# Nanobody designs against ParE

Our target is the plasmid stabilization system protein ParE, from Micrococcales.

Target sequence: MTLRVGFHPDAVRELDDAIQWYDQGGQLRGARFRTDVNRVIDRLLEWPESAETIPDAPAGRVFRHAKVPHSHYRLVYYLTDEAVKIVAIAHERRMPLYWSGRD

Starting nanobody, numbered sequentially along the chain: EVQLVESGGGTVQPGGSLRLSCEVSGTIDSVAGGGWDRQAPGKQRELVATISITGRLSYADSVKGRFAISRDKDKNTVYLEMNNLKPEDTAVYYCDVWLRTGDGPGLIYSWGQGTQVTVSS

Modelled complex:
């Protein structure tokens, strides 16, 4: 059974914002970032528990984060029986756990 | 259950045109956005075009001015119009989509099996 990939709407917006920012920095940088995000997602679908857990996250869920290569961003997610649920495309300099209210 | 059906691929001569379609069916409210990636033999998968959930269009530099992405909300379909095709456009093209299901604010991300585009030299 293959897990689905769900995104919180704020995570979708963060992805779009990051791509747009990298596009301003030069040719193909936004496209490369999007490709690298997709590769991380593919790895998580194969190995859902491979990424490090995030301490001090909201109770009742195990949040994990995976670095997007060649970037300052991490995918923040948790797992359900049916899905990888991505709650943030988090810049490394954002306040820790700023996404903790997302479900 | 959600299904994606990619179509419109095939073989064309250089300078030719194709229109790829990615039709979404199943239990969904709407297609909020989507995109197309491609992978040529022996190469890494690369982004071709996207339309974000806010309607922003993005293209790889190698296809700007030649390719156009669009969405038909009534048909739950994302299109890629490819013009002035070149041999280097030969690849398997994969659609991906952002879906609203109506049972919450979250979006489902799903992708298709791919369709072959071959531009003969």
């Amino acid at each position: 059974m293959t897990l689905r990939v769900g995104f919180h709407p704020d995570a979708v917006r963060e992805l779009d914002d990051a791509i747009q920012w990298y596009d301003q920095g030069g040719q193909l940088r936004g496209a490369r970032f999007r490709t690298d995000v997709n590769r991380v997602i593919d790895r998580l679908l194969e190995w859902p528990e491979s990424a490090e857990t995030i301490p001090d996250a909201p109770a009742g869920r195990v949040f994990r984060h995976a670095k997007v290569p060649h970037s300052h961003y991490r995918l923040v997610y948790y797992l359900t029986d049916e899905a990888v649920k991505i709650v943030a495309i988090a810049h490394e300099r954002r306040m820790p756990l700023y996404w903790s209210g997302r479900d | 259950e959600v299904q994606l059906v990619e179509s419109g691929g095939g073989t064309v001569q250089p300078g030719g045109s194709l229109r790829l379609s990615c039709e979404v069916s199943g239990t969904i409210d709407s297609v909020a956005g989507g995109g197309w990636d491609r992978q040529a033999p022996g190469k890494q998968r690369e982004l071709v075009a996207t339309i974000s959930i806010t309607g922003r269009l993005s293209y790889a530099d190698s296809v700007k001015g030649r390719f156009a992405i669009s969405r038909d909300k009534d048909k739950n379909t994302v299109y890629l119009e490819m013009n002035n095709l070149k041999p280097e456009d030969t690849a398997v093209y994969y659609c991906d989509v952002w879906l609203r299901t109506g049972d919450g604010p979250g979006l489902i991300y799903s992708w298709g099996q791919g369709t072959q585009v071959t531009v003969s030299s």

Every structure and binding effect I describe was predicted by computation, not measured.

## S58G and Y109R

Let's begin with binder S58, in CDR2, which grazed target D23. Binder Y109, in CDR3, lay against target V5 and F7, hydrogen-bonding to V5 backbone to backbone. In the S58G/Y109R variant, predicted recognition was poorer than in the starting design. No reliable pose emerged, so I can only suggest that arginine suited those nonpolar neighbors badly.

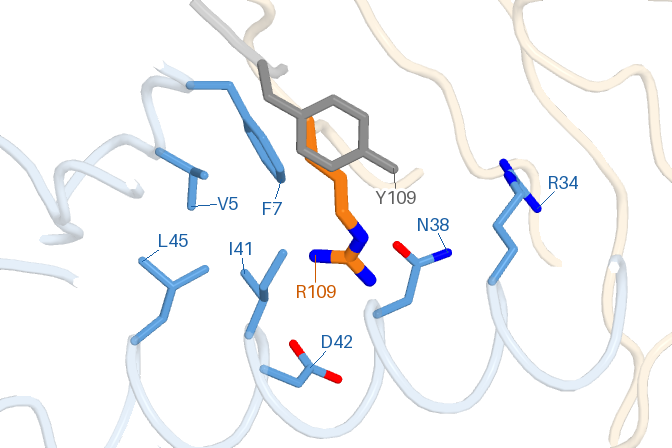
Y109R near target V5, F7 and N38, with the old side chain gray, the new one orange and target residues blue. Dashes in these pictures mark polar contacts in a single prediction; the text counts only contacts that most of the models share.

## W98L and T101S

Back in the starting CDR3, W98 rested on target F7, V12 and L15, while T101 had no lasting contact. The variant was predicted to bind less tightly than the starting design. Its placement was uncertain; perhaps leucine was too small for that hydrophobic patch.

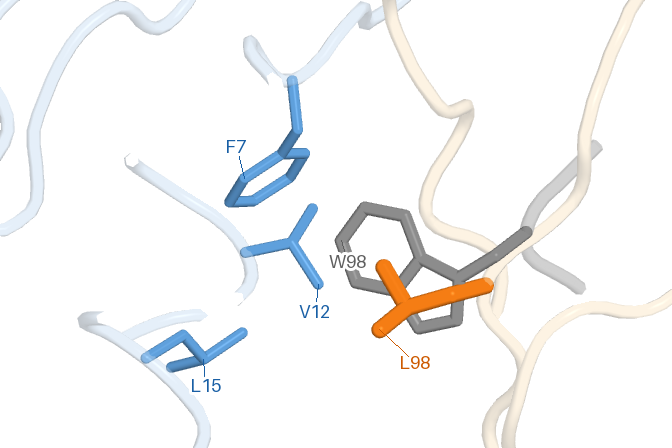
W98L with target F7, V12 and L15.

## I53L and R56I

In CDR2, I53 touched target V12 and R56 touched target Q20, both on one helix. Incorporating these changes reduced predicted affinity. Without a dependable model of the complex, we cannot say which one mattered.

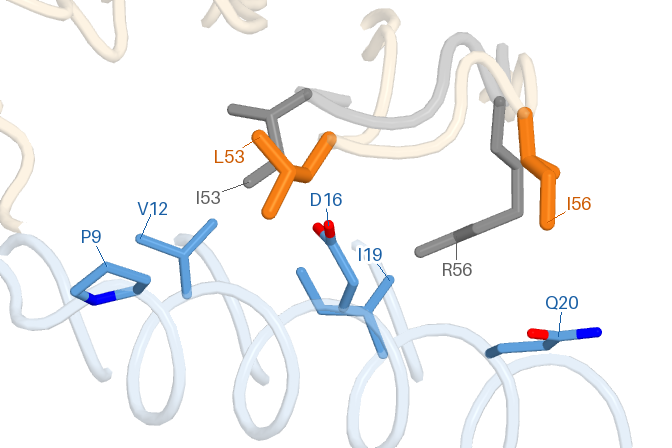
I53L and R56I near target V12, D16 and Q20.

## D96E and L107I

In CDR3, D96 formed a salt bridge with target R34. Binder L107 touched target P9 and shared a backbone hydrogen bond with target F7. The variant's predicted recognition was poorer than the starting design's. No pose could be trusted. Both changes were conservative, so reach or branching may matter here.

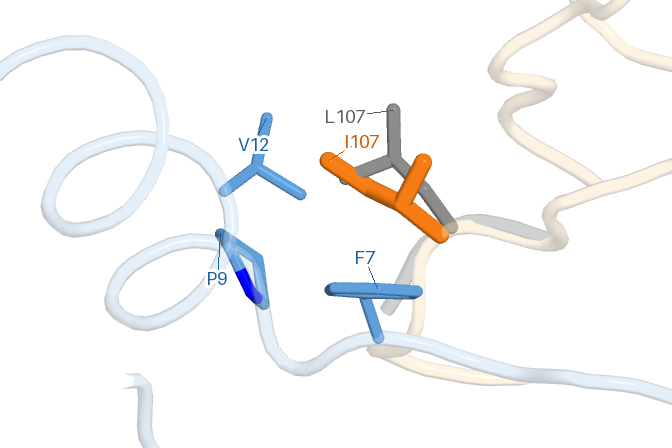
L107I with target F7, P9 and V12.

## T54D and W98F

Binder T54, in CDR2, had no steady partner, and W98 covered target F7, V12 and L15. This complex was predicted to bind far more tightly than the starting one. Now D54 formed a salt bridge with target R13, while F98 kept target F7 and V12. Binder I53 also reached target P9 and R13. The charge pair, the smaller ring or both may have helped, and both changes were carried forward.

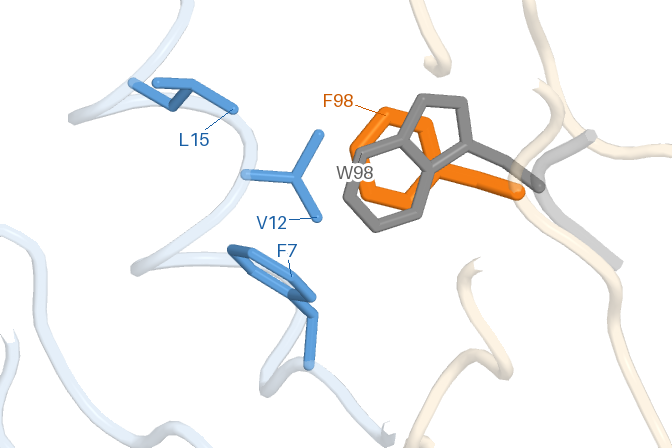
W98F beside target F7, V12 and L15.

## L99I and G106D

In CDR3, L99 made no stable contact, and G106 only brushed target F7 and P9. Incorporating both changes boosted predicted affinity over the best design so far. Binder I99 still had no partner, but D106 leaned on target F7 and formed a salt bridge with K85, on a target strand. That makes the aspartate the likelier contributor, though it was not tested alone. Both changes stayed.

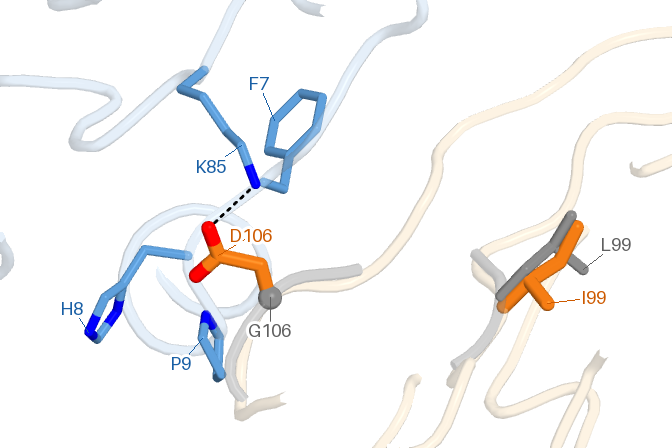
G106D and L99I, with target F7, P9 and K85.

## D106H and L107G

Binder D106 held that bridge to target K85, and L107 met target F7 and P9. In this variant, predicted recognition was far poorer than in the best design so far. The complex had no credible pose. Histidine removed the negative charge, and glycine may have loosened the backbone that paired with the target.

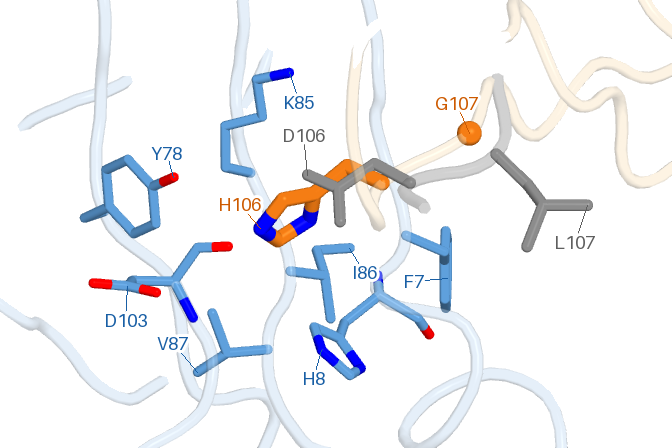
D106H and L107G near target F7, H8 and K85.

## F98K and D106G

Binder F98 sat against target F7 and V12, and D106 against target F7 and K85. The variant was predicted to bind far less tightly than the best design so far. Notice that K98 did gain a salt bridge, with target D16, but it lost F7 and brought its positive charge close to target R34. Binder G106 gave up the K85 bridge. The new charge pair apparently could not cover those costs.

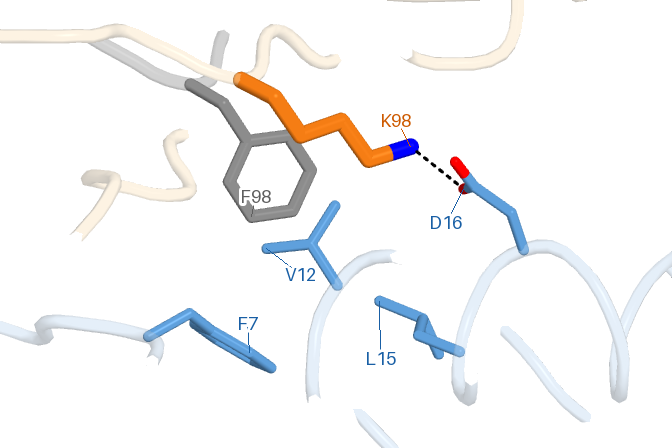
F98K among target F7, V12, L15 and D16.

## R56K and Y109N

By now binder R56 only skimmed target Q20. Binder Y109 touched target V5, F7, N38 and I41, with hydrogen bonds to N38 and the V5 backbone. Incorporating these changes left predicted affinity about level with the best design so far. Binder K56 had no steady contact, and N109 traded the tyrosine's contacts for a hydrogen bond to target R34. Binder S58 gained one to target Q20, so polar contacts may have offset the lost packing. Neither change was kept.

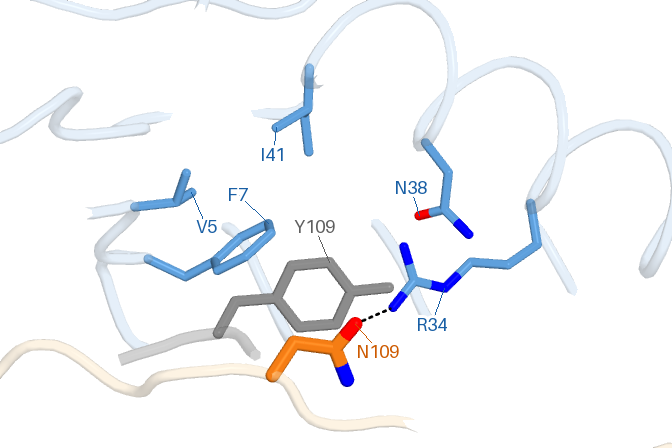
Y109N with target V5, F7, R34 and N38.

## F98Y and Y109F

Here one ring gained a hydroxyl and another lost one. Binder F98 had contacted target F7 and V12, and Y109 had hydrogen-bonded to target N38. Predicted recognition was poorer than in the best design so far. Binder Y98 added a hydrogen bond to target R34, while F109 kept target V5 and F7 but lost N38 and I41. The hydroxyl may have been more useful at 109.

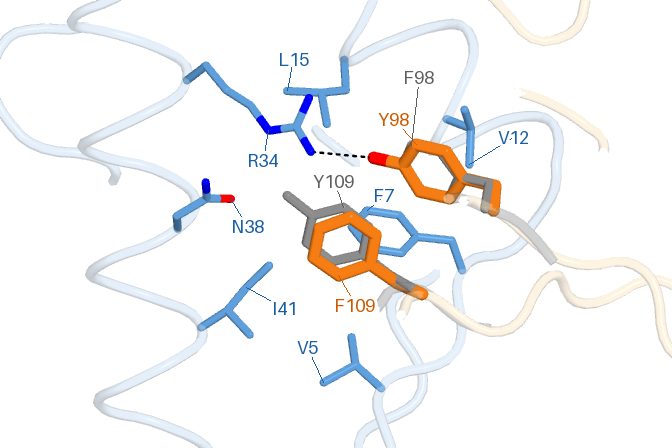
Y109F and F98Y, with target F7, V12, R34 and N38.

## D96A and Y109W

Binder D96 paired with target R34, and Y109 spanned from the target's V5 strand to its N38 helix. This complex was predicted to bind less tightly than the best design so far. Binder A96 hardly reached R34, although framework D37 took up a salt bridge with it. Binder W109 touched target F7, L15, R34, V37 and I41 but lost the hydrogen bonds to V5 and N38. Extra bulk seemingly did not replace the lost polar pairings.

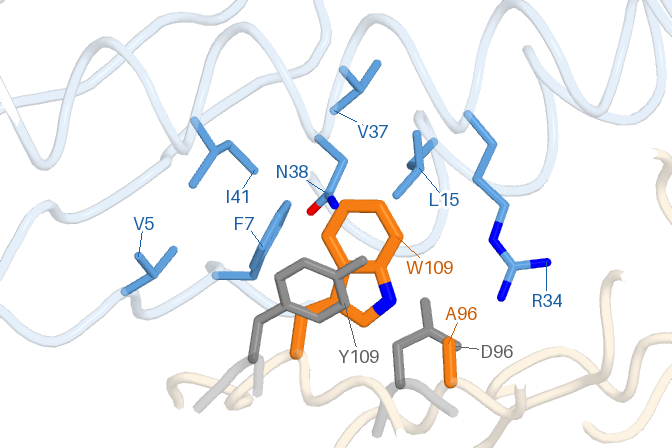
Y109W and D96A, with target F7, L15, R34 and I41.

## D106Q and L107V

Again we start with binder D106 bridging to target K85 and L107 resting on target P9. Incorporating these changes reduced predicted affinity relative to the best design so far. Binder Q106 touched target F7, H8 and K85 and hydrogen-bonded to the target D103 backbone, but could form no salt bridge. Binder V107 kept the backbone bond to F7 and lost P9. Charge at 106 or reach at 107 was probably missed.

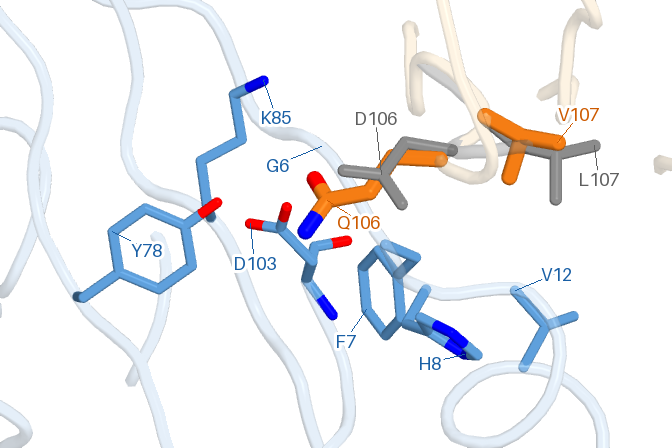
D106Q and L107V near target F7, H8, K85 and D103.

## S52R and S58F

Over in CDR2, S52 scarcely met target D16, and S58 had no consistent contact. In this variant, predicted recognition was greatly improved over the best design so far. Binder R52 formed salt bridges with target D16 and D17 and a hydrogen bond with Q20, whereas F58 merely brushed Q20. Binder F98 also reached target L15. A long, positive side chain suits this acidic stretch of helix, so arginine probably contributed more. Both changes were carried forward.

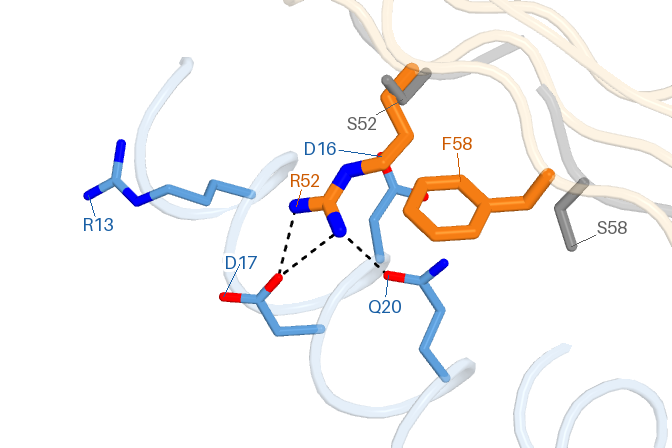
S52R and S58F, with target D16, D17 and Q20.

## R52S and I108E

Binder R52 engaged target D16, D17 and Q20, while I108, in CDR3, lay along target R4. The variant was predicted to bind far less tightly than the best design so far. Binder E108 made a salt bridge with R4, but S52 retained only a faint touch on D16. Losing the arginine's network is the likely explanation, though the glutamate may share the blame.

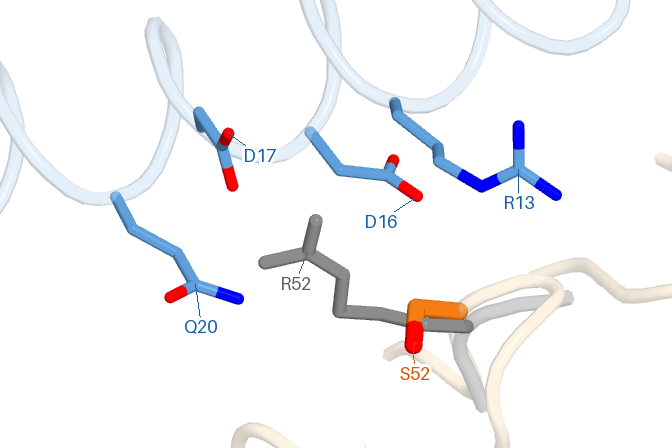
R52S near target D16, D17 and Q20.

## F98L and L107D

Binder F98 covered target F7, V12 and L15, and L107 contacted target F7 and P9. Incorporating these changes sharply reduced predicted affinity relative to the best design so far. The pose shifted, and L98 made only glancing contact with F7 and V12. Binder D107 kept its backbone bond but left P9 for V12. An underfilled patch and a charge beside nonpolar residues could both have hurt.

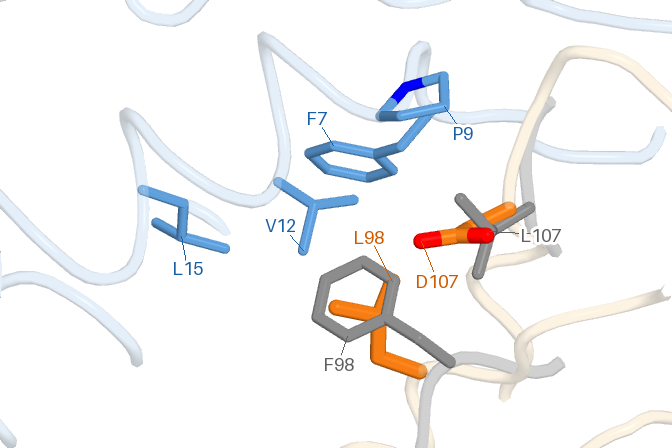
L107D and F98L, with target F7, P9, V12 and L15.

## F98D and I108S

Binder F98 occupied the same hydrophobic patch, and I108 rested against target R4. Predicted recognition in this variant was far poorer than in the best design so far. No convincing pose was found. Burying an aspartate among nonpolar residues would plausibly be costly, and serine offered less surface than isoleucine.

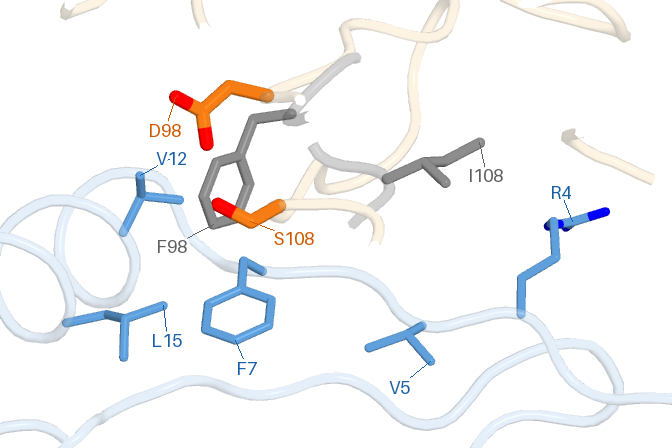
F98D and I108S laid onto the earlier design's pose, with target R4, F7, V12 and L15.

## What this target wants from a binder

The best design overall carried S52R, T54D, S58F, W98F, L99I and G106D. It was predicted to bind far better than the start, with a confidently modelled interface.

Final sequence: EVQLVESGGGTVQPGGSLRLSCEVSGTIDSVAGGGWDRQAPGKQRELVATIRIDGRLFYADSVKGRFAISRDKDKNTVYLEMNNLKPEDTAVYYCDVFIRTGDGPDLIYSWGQGTQVTVSS

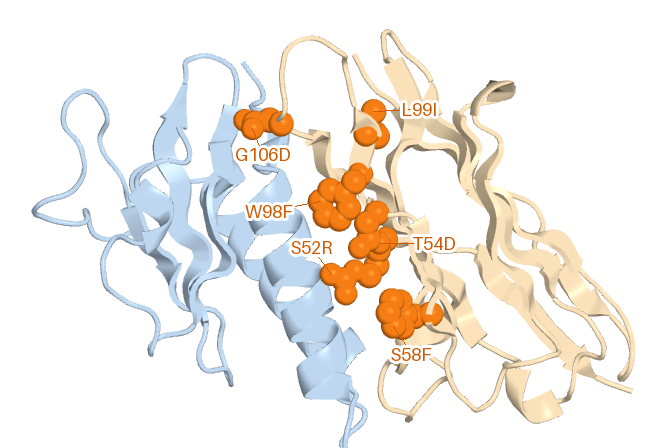
The whole final complex, with the target pale blue, the binder pale orange and side chains that differ from the start as orange spheres.

So what do the predictions favor? Since changes came in pairs, each preference is an inference. At binder 98, they favor phenylalanine against target F7, V12 and L15. Along the target's strand, they favor backbone pairing from binder 107 and 109, with leucine at 107 reaching target P9 and isoleucine at 108 against target R4. Tyrosine at 109 offered both packing and hydrogen bonds, although a design with asparagine there fared about as well.

Around that core, they favor matched charges: binder R52 for target D16 and D17, binder D96 for target R34, and binder D106 for target K85. Binder D54 paired with target R13 when introduced, but that bridge was not among the final design's main contacts.

The predictions argue against a smaller or charged side chain at binder 98, replacing the leucine at 107, and removing the charges at 52, 96 or 106. And a new salt bridge was not enough when established contacts were lost alongside it.